Nanobody variants against AmmeMemoRadiSam system protein B: questions and answers

The target is AmmeMemoRadiSam system protein B from Thermococci, possibly a single domain of it: MVIASTDMMHYGYAYGYMPFRARGDDLLGRIREWDFRVIQKILEFDYKGMFDEIRKMDHTMCGPGGVATAIVFSRLSGAVEAEVLHYTTSFEVSRSTDAIVGYVSIVMRKA
The starting binder is a nanobody, numbered sequentially along its chain: QVQLVESGGGSVQAGGSLRLSCAASGNIDDIVTMGWFRQAPGKEREGVAALRRYSDKTYYADSVKGRFTVSLDNAKNTVYLQMNSLKPEDTALYYCAASRGVSLSFGGRSEDRYYWGQGTQVTVSA

Predicted structure:
């Protein structure tokens, strides 16, 4: 069993990264969707697709090389299933929209 | 908790078509896989079709390829199964399923890792 945890998007004026604008309560949903385009590739064990999505989106995910290593190690160890354990944003604590960070934990395991 | 509500089942003659719908609600934000399983009397439940919510990847059982199409309306959180050229062998209880994960073995993921609907009956007469 392998668990990968990482910071995803760094959204907002404070980070100089605003790939979209959205009205209040839709913003967190748009951030989640943006992150899940990358997360979906990780769940599929597709590290090449993960890097392709990051490049296309200019995504600000931390440590994609480390996540790719976790993917490869998990596959060599016999993992065939991956699942989101938890996804959240810094908004859950800070309640600020001028600097939002997404966070994900993913488990990779045998059947 | 996740709720899945199927609709669109019924009776049809062989060669006919049906469209199944599955509306998802509740804590669906982390759902990444949605799809359809079926169970005929006396048989094990089998995977029919699935899709990945945040990619264009779809998966089909060999017995339904070219006849069935799975699709998703993200705005309505609704997954569809268009079933064409139906055969008596397609008669089964069809279940909507959803997961926070991905399995590389389509249809091989254990049932306790899915959320399940109550099922909708499809009956295809000769």
């Amino acid at each position: 069993m392998v668990i990968a945890s990482t910071d995803m998007m760094h959204y907002g004026y404070a980070y100089g990264y605003m790939p979209f604008r959205a009205r209040g309560d839709d913003l967190l949903g748009r951030i989640r969707e943006w992150d899940f385009r990358v997360i979906q590739k990780i769940l599929e064990f597709d590290y090449k697709g993960m890097f392709d999505e990051i490049r296309k989106m200019d995504h600000t995910m931390c440590g994609p090389g480390g996540v790719a290593t976790a993917i490869v190690f998990s596959r060599l160890s016999g993992a065939v299933e991956a699942e989101v354990l938890h996804y959240t944003t810094s908004f859950e604590v800070s309640r600020s929209t001028d600097a939002i960070v997404g966070y994900v934990s993913i488990v990779m395991r045998k059947a | 908790q996740v709720q899945l509500v199927e609709s669109g089942g019924g009776s049809v003659q062989a060669g006919g078509s049906l469209r199944l719908s599955c509306a998802a609600s509740g804590n669906i934000d982390d759902i990444v896989t949605m799809g359809w399983f079926r169970q005929a009397p006396g048989k094990e439940r089998e995977g029919v079709a699935a899709l990945r919510r945040y990619s264009d990847k779809t998966y089909y059982a060999d017995s339904v390829k070219g006849r069935f199409t799975v699709s998703l309306d993200n705005a309505k959180n609704t997954v569809y199964l268009q079933m064409n050229s139906l055969k008596p062998e397609d008669t089964a209880l069809y279940y909507c399923a959803a997961s926070r994960g991905v399995s590389l073995s389509f249809g091989g993921r254990s049932e306790d890792r899915y959320y399940w609907g109550q099922g909708t009956q499809v009956t295809v007469s000769a």

Every structure and every ranking here is computed, not measured in a laboratory.

The modelled site on the target combines a helical face (Arg32, Glu33, Phe36, Arg37, Gln40, Lys41, Leu43, Glu44) with a strand (Val80 to Glu83), plus Phe45, Arg75 and Arg109. It therefore offers nonpolar patches ringed by charge. The binder's first loop meets Arg32, Phe36 and Leu43, its second meets the helix around Gln40 and Glu44, and its third runs along the strand. "The template" means the best design so far; each variant is built on it and compared with it.

1. What do Asp30His and Val32Ile in the first loop, with Leu104Gln and Arg113Leu in the third, do together? The variant is expected to reduce affinity, so the template stays. Asp30 forms a salt bridge with the target's Arg32; His30 instead reaches Tyr87. Ile32 keeps Val32's contacts with Phe36 and Leu43, and Gln104 stays against Phe45, Arg75 and Val80. Leu113 gives up Arg113's salt bridge with Glu81. Losing opposite-charge pairs may explain the drop, though the four substitutions cannot be separated.

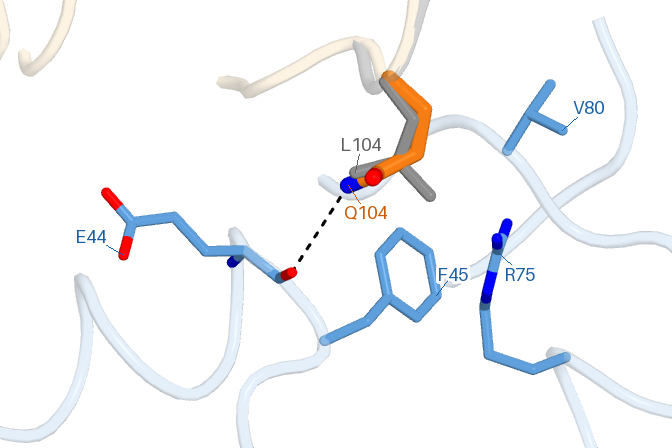
Close-up of Leu104Gln, with the old side chain gray, the new one orange and the target's Glu44, Phe45, Arg75 and Val80 blue. In every panel, a dashed line is a polar contact in that particular model; a bond that most other predictions lack is treated as absent in the text.

2. How does the template respond to Arg52Leu and Tyr54Met in the second loop, plus Gly101Asp and Arg109Phe in the third? This variant ranks far lower and is set aside. The model gives it no reliable placement, so only the old contacts can be read. Arg52 lies on the target's Gln40, and Tyr54 covers Glu33, Phe36 and Gln40. Gly101 sits beside Ala82 and Glu83, where Asp would bring negative charge towards negative charge, a possible cause. The binder's Arg109 has no steady contact.

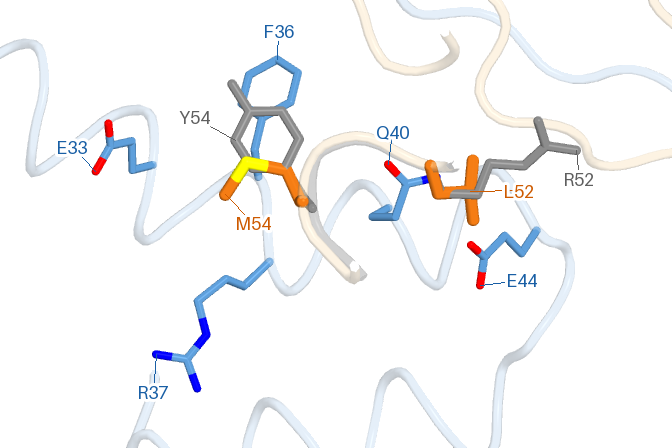
Close-up of Tyr54Met and Arg52Leu laid onto the earlier design's pose, near the target's Glu33, Phe36, Arg37, Gln40 and Glu44.

3. What follows from Gly101Leu alone, in the third loop? It ranks higher than the template and is carried forward. Glycine has no side chain to offer and only grazes Ala82 and Glu83; Leu101 rests against the target's Glu81. Neighbouring Arg100 loses some contact with Glu83 and a backbone hydrogen bond with Val84, but keeps its salt bridge with Glu83. The added nonpolar surface probably outweighs those losses.

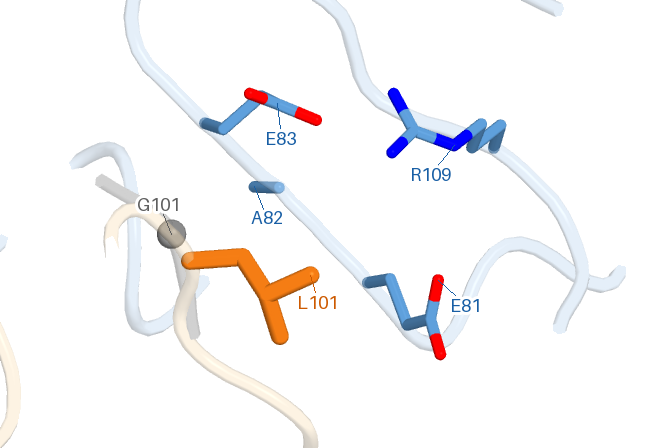
Close-up of Gly101Leu beside the target's Glu81, Ala82, Glu83 and Arg109.

4. What is the combined effect of Asp29Glu and Val32Gln in the first loop, Tyr54Lys in the second and Arg100Thr in the third? The variant ranks far lower, and the template is unchanged. No dependable pose comes with it. In the template, Asp29 meets Arg32, Val32 lies against Phe36 and Leu43, Tyr54 covers the helix, and Arg100 pairs with Glu83. Polar Gln32 suits that nonpolar patch poorly, which may contribute, but the blame cannot be divided.

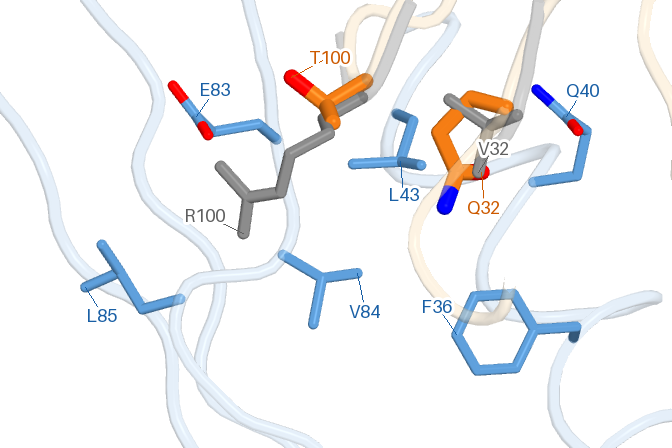
Close-up of Arg100Thr and Val32Gln laid onto the earlier design's pose, near the target's Phe36, Gln40, Leu43, Glu83, Val84 and Leu85.

5. What do Tyr54Phe and Lys57Ser in the second loop, with Phe106Arg and Arg113Tyr in the third, do as a set? The variant is expected to enhance affinity, and all four substitutions join the template. Phe54 keeps every listed contact of Tyr54, including its backbone hydrogen bond to Gln40, so the lost hydroxyl seems unnecessary. Ser57 replaces a salt bridge to Glu44 with a hydrogen bond. Position 106 has no steady contact before or after. Tyr113 gives up Arg113's salt bridge with Glu81, while neighbouring Tyr114 gains a hydrogen bond to Glu83. Which change drives the gain is unresolved.

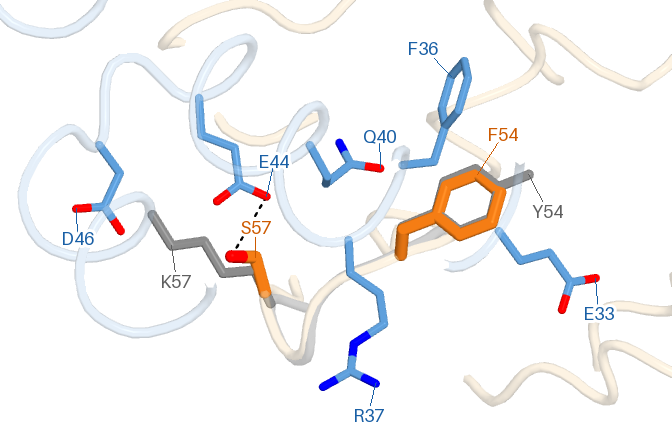
Close-up of Tyr54Phe and Lys57Ser near the target's Glu33, Phe36, Arg37, Gln40, Glu44 and Asp46.

6. Where does the pair Ser57Thr, in the second loop, and Tyr114Trp, in the third, leave the design? It ranks level with the template, which is kept. Thr57 also carries a hydroxyl and still hydrogen-bonds to Glu44. Trp114 loses Tyr114's hydrogen bond to Glu83, while the backbone of Val32 gains one to Gln40. That exchange may explain the balance.

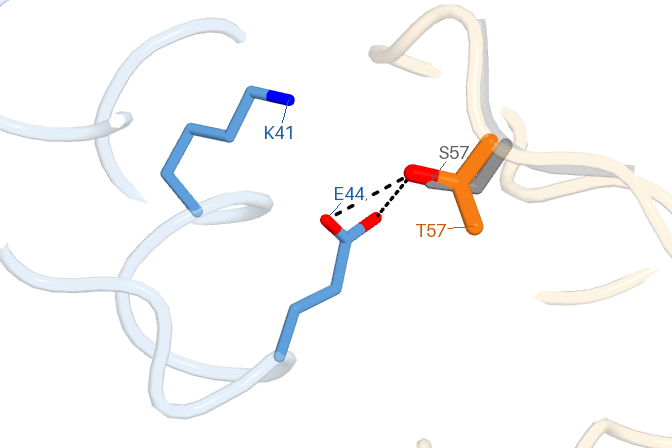
Close-up of Ser57Thr near the target's Lys41 and Glu44.

7. How do Asp30Glu, Ser55Asn, Leu104Ile and Tyr114Asn, spread over all three loops, fare together? This variant ranks lower and is not adopted. Glu30 keeps the negative charge but only brushes Arg32, without the salt bridge. Asn55 still bonds to Glu44 and also touches Gln40, and Ile104 retains Leu104's contacts. Asn114 loses the bond to Glu83, and Ser57 loses its bond to Glu44. The weakened pairing at Arg32 is a plausible contributor, not an isolated cause.

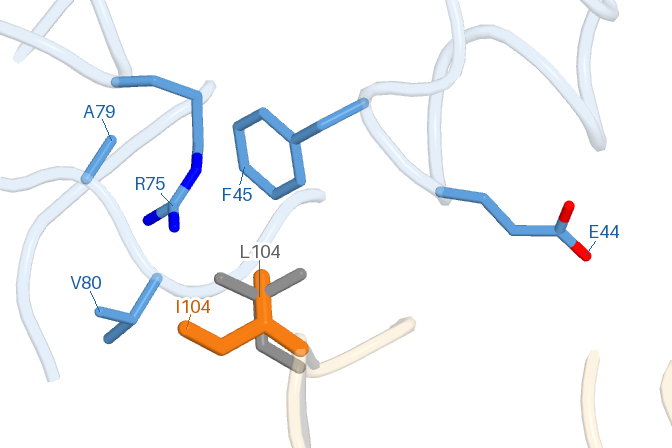
Close-up of Leu104Ile near the target's Glu44, Phe45, Arg75, Ala79 and Val80.

8. What comes of Arg53Asn and Ser55Tyr in the second loop with Leu104Val and Tyr114His in the third? The variant ranks far lower, leaving the template in place. Its modelled position is too uncertain to interpret. In the template, Arg53 hardly meets Gln40, Ser55 bonds to Glu44, Leu104 fills a patch formed by Phe45, Arg75 and Val80, and Tyr114 bonds to Glu83. Tyr is much larger than Ser and may crowd position 55, but nothing here isolates it.

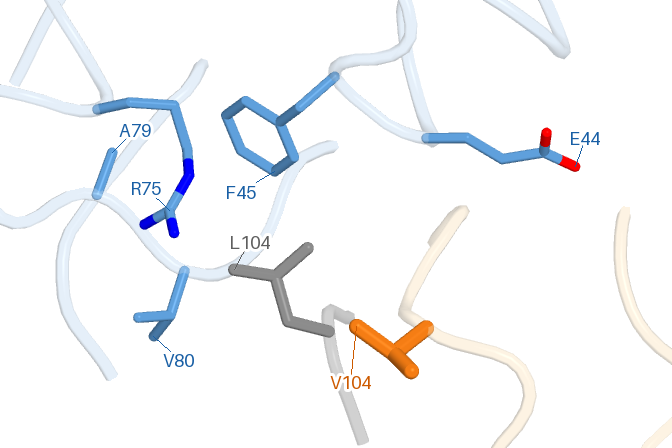
Close-up of Leu104Val laid onto the earlier design's pose, near the target's Glu44, Phe45, Arg75, Ala79 and Val80.

9. What does Phe54Leu do by itself, in the second loop? It ranks far lower, and Phe54 remains. Leu54 still touches Phe36 and Gln40 but loses Glu33 and the backbone hydrogen bond to Gln40. Nearby, Arg52 shifts from Gln40 to Glu44 and Ser57 loses its bond to Glu44. Since this is the only substitution, the drop belongs to it; the likely reason is that leucine lacks the broad aromatic ring.

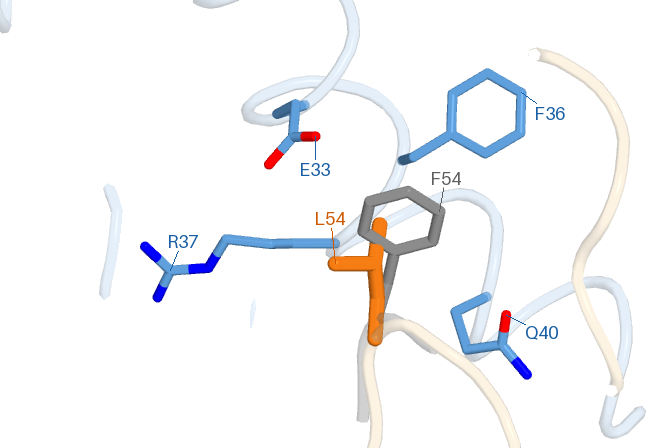
Close-up of Phe54Leu near the target's Glu33, Phe36, Arg37 and Gln40.

10. What changes with Arg52Lys and Ser57Gly, both in the second loop? Predicted affinity is essentially unchanged, and the template is retained. Lys52 keeps the positive charge and touches both Gln40 and Glu44. Gly57 loses the hydrogen bond to Glu44, while the backbone of Val32 gains one to Gln40. These gains may offset the lost bond.

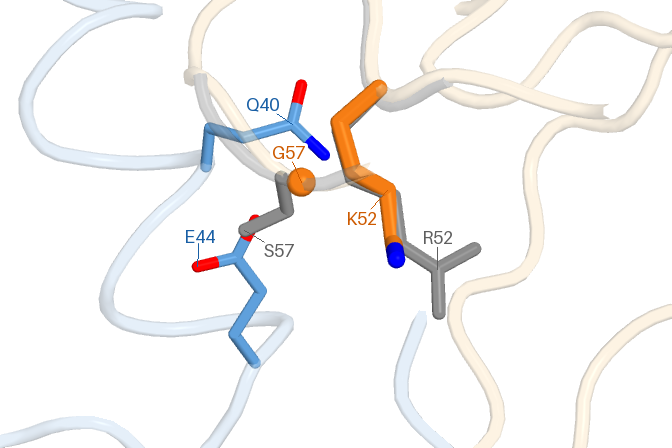
Close-up of Arg52Lys and Ser57Gly near the target's Gln40 and Glu44.

11. What is the result of Asp29Tyr and Val32Gln in the first loop, plus Leu101Asn and Leu104Asp in the third? The variant ranks far lower and goes no further. The model cannot place it with confidence. Two template residues it replaces, Val32 and Leu104, sit on nonpolar parts of the target: Phe36 and Leu43 for one, Phe45 and Val80 for the other. Burying the charge of Asp104 there would probably be costly, though the other three changes may matter too.

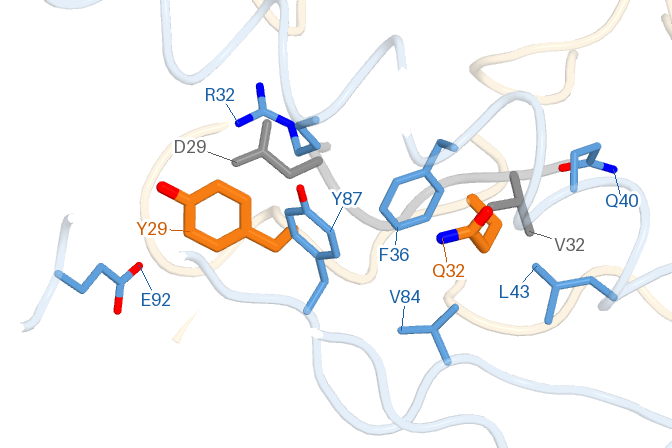
Close-up of Asp29Tyr and Val32Gln near the target's Arg32, Phe36, Gln40, Leu43, Val84, Tyr87 and Glu92.

12. How do Arg53Trp and Phe54Val in the second loop combine with Ser103Arg and Leu104Asp in the third? Together they rank far lower, so the template holds. Again no trustworthy pose results. Phe54 spans Glu33, Phe36 and Gln40, Ser103 lies on Glu81, and Leu104 occupies its nonpolar patch. Val54 lacks the aromatic ring, a likely but unseparated part of the loss.

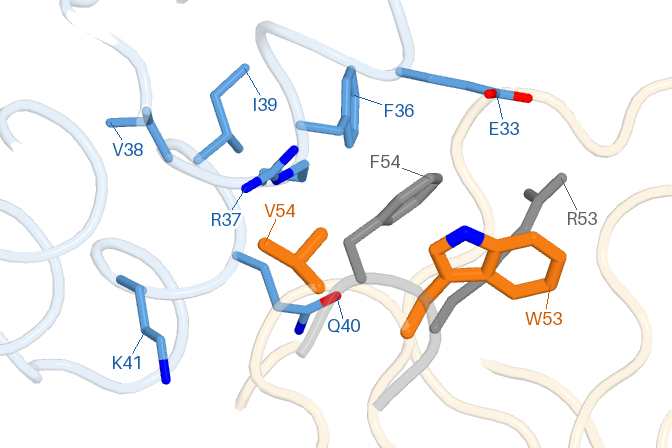
Close-up of Phe54Val and Arg53Trp laid onto the earlier design's pose, near the target's Glu33, Phe36, Arg37, Val38, Ile39, Gln40 and Lys41.

13. What do Met34Leu, at the end of the first loop, and Arg100Ser, in the third, do as a pair? The variant is expected to enhance affinity, and both substitutions enter the template. Position 34 has no steady target contact in either form. Ser100 exchanges Arg100's salt bridge with Glu83 for a hydrogen bond and drops the bond to Val84's backbone, while Tyr114 settles more closely against Glu83. These contacts do not clearly explain the gain, nor show which substitution brings it.

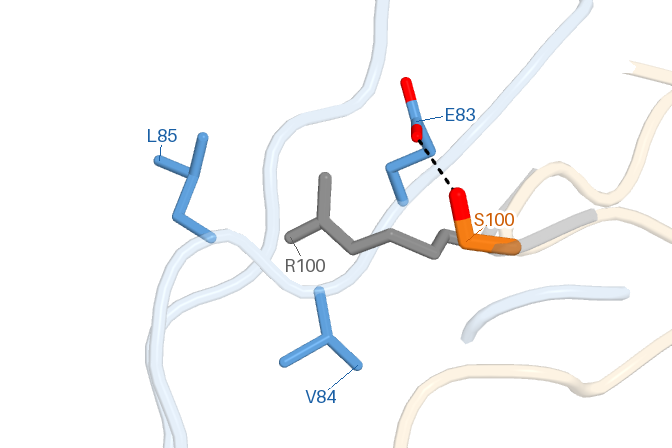
Close-up of Arg100Ser near the target's Glu83, Val84 and Leu85.

14. What happens with Arg53Thr, Phe54Leu and Ser57Asn in the second loop and Ser100Asn in the third? The variant ranks far lower and is dropped. Thr53 and Asn57 keep their predecessors' contacts, but Leu54 again loses Glu33 and the backbone bond to Gln40. Asn100 loses its bond to Glu83, and Val32, Arg52 and Ser103 each lose a contact. The missing ring at 54 fits the result of Phe54Leu alone, though the others may add to it.

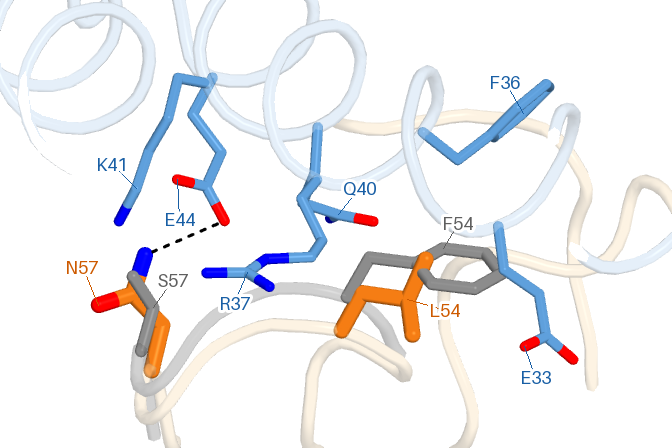
Close-up of Phe54Leu and Ser57Asn near the target's Glu33, Phe36, Arg37, Gln40, Lys41 and Glu44.

15. What do Arg53Leu and Ser57Asp in the second loop, with Val102Thr and Ser103Asn in the third, amount to? This variant ranks far lower, and the template stands. Its pose is unreliable. Ser57 bonds to Glu44, so Asp57 would set like charges together, one possible reason. Val102 lies against Leu43 and Glu44 and pairs through its backbone with Ala82; Ser103 touches Glu81. No single change can be blamed.

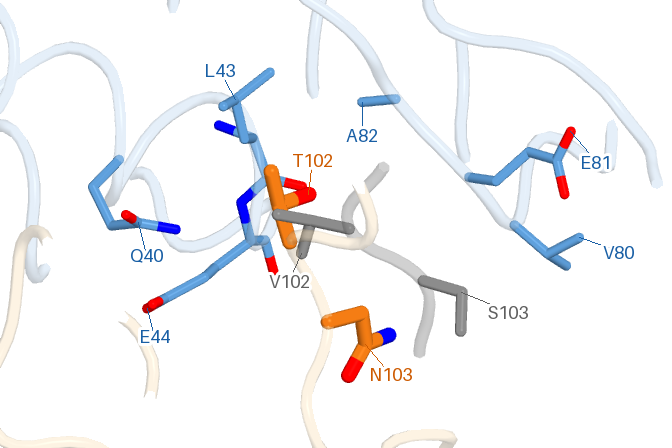
Close-up of Val102Thr and Ser103Asn laid onto the earlier design's pose, near the target's Gln40, Leu43, Glu44, Val80, Glu81 and Ala82.

16. What does Leu101Asn do alone, in the third loop? It ranks far lower, so Leu101 stays. In the template this leucine lies against Glu81 and Glu83; the variant has no confident placement to compare. Replacing a nonpolar side chain with a polar one probably forfeits that contact, and here the loss belongs to position 101 alone.

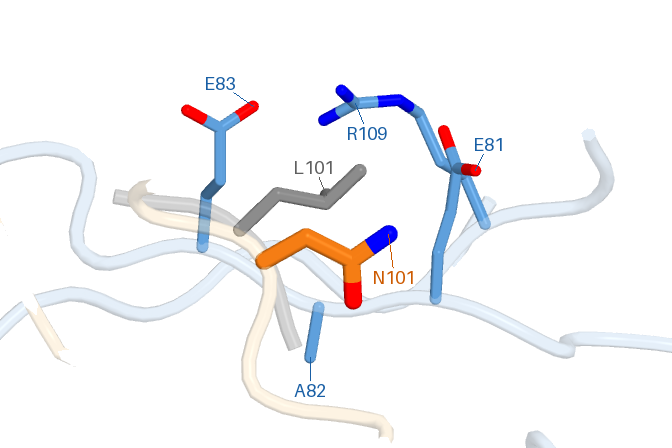
Close-up of Leu101Asn laid onto the earlier design's pose, near the target's Glu81, Ala82, Glu83 and Arg109.

The overall best is the template formed by Met34Leu and Arg100Ser on top of Gly101Leu, Tyr54Phe, Lys57Ser, Phe106Arg and Arg113Tyr. It is predicted to rank far above the start: QVQLVESGGGSVQAGGSLRLSCAASGNIDDIVTLGWFRQAPGKEREGVAALRRFSDSTYYADSVKGRFTVSLDNAKNTVYLQMNSLKPEDTALYYCAASSLVSLSRGGRSEDYYYWGQGTQVTVSA

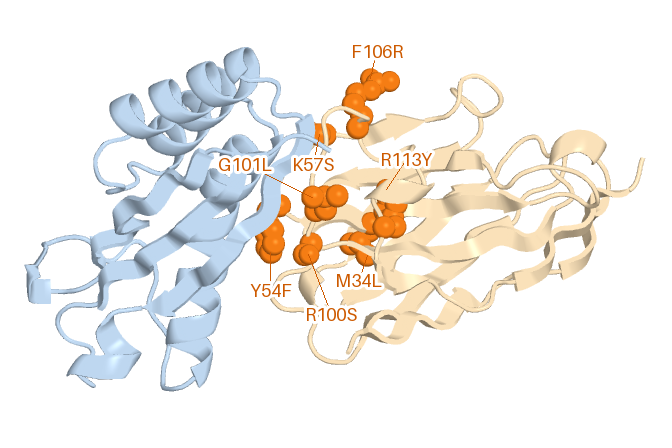
The whole final complex, target pale blue and binder pale orange, with side chains that differ from the start as orange spheres.

What does this target want from a binder? The predictions most clearly favor an aromatic ring at 54, over Phe36 and Gln40, and leucine at 101, along Glu81 and Glu83; single substitutions support both. They also favor nonpolar side chains at 32, 102 and 104, facing Phe36, Leu43, Phe45 and Val80, and Asp30 opposite Arg32. That support is weaker, because replacements there were only tried in groups.

Position 57 looks more forgiving: Ser, Thr and Gly all appear in well-ranked designs, while Asn and Asp appear only in poor groups. Ser100 does well beside Leu34, but its own share is unknown. Lys can stand in for Arg52 when paired with Gly57.

The predictions advise against trading the ring at 54 for leucine, or Leu101 for asparagine. More tentatively, they disfavor acidic side chains near Glu44, Glu81 and Glu83, and polar or charged ones against the nonpolar patches.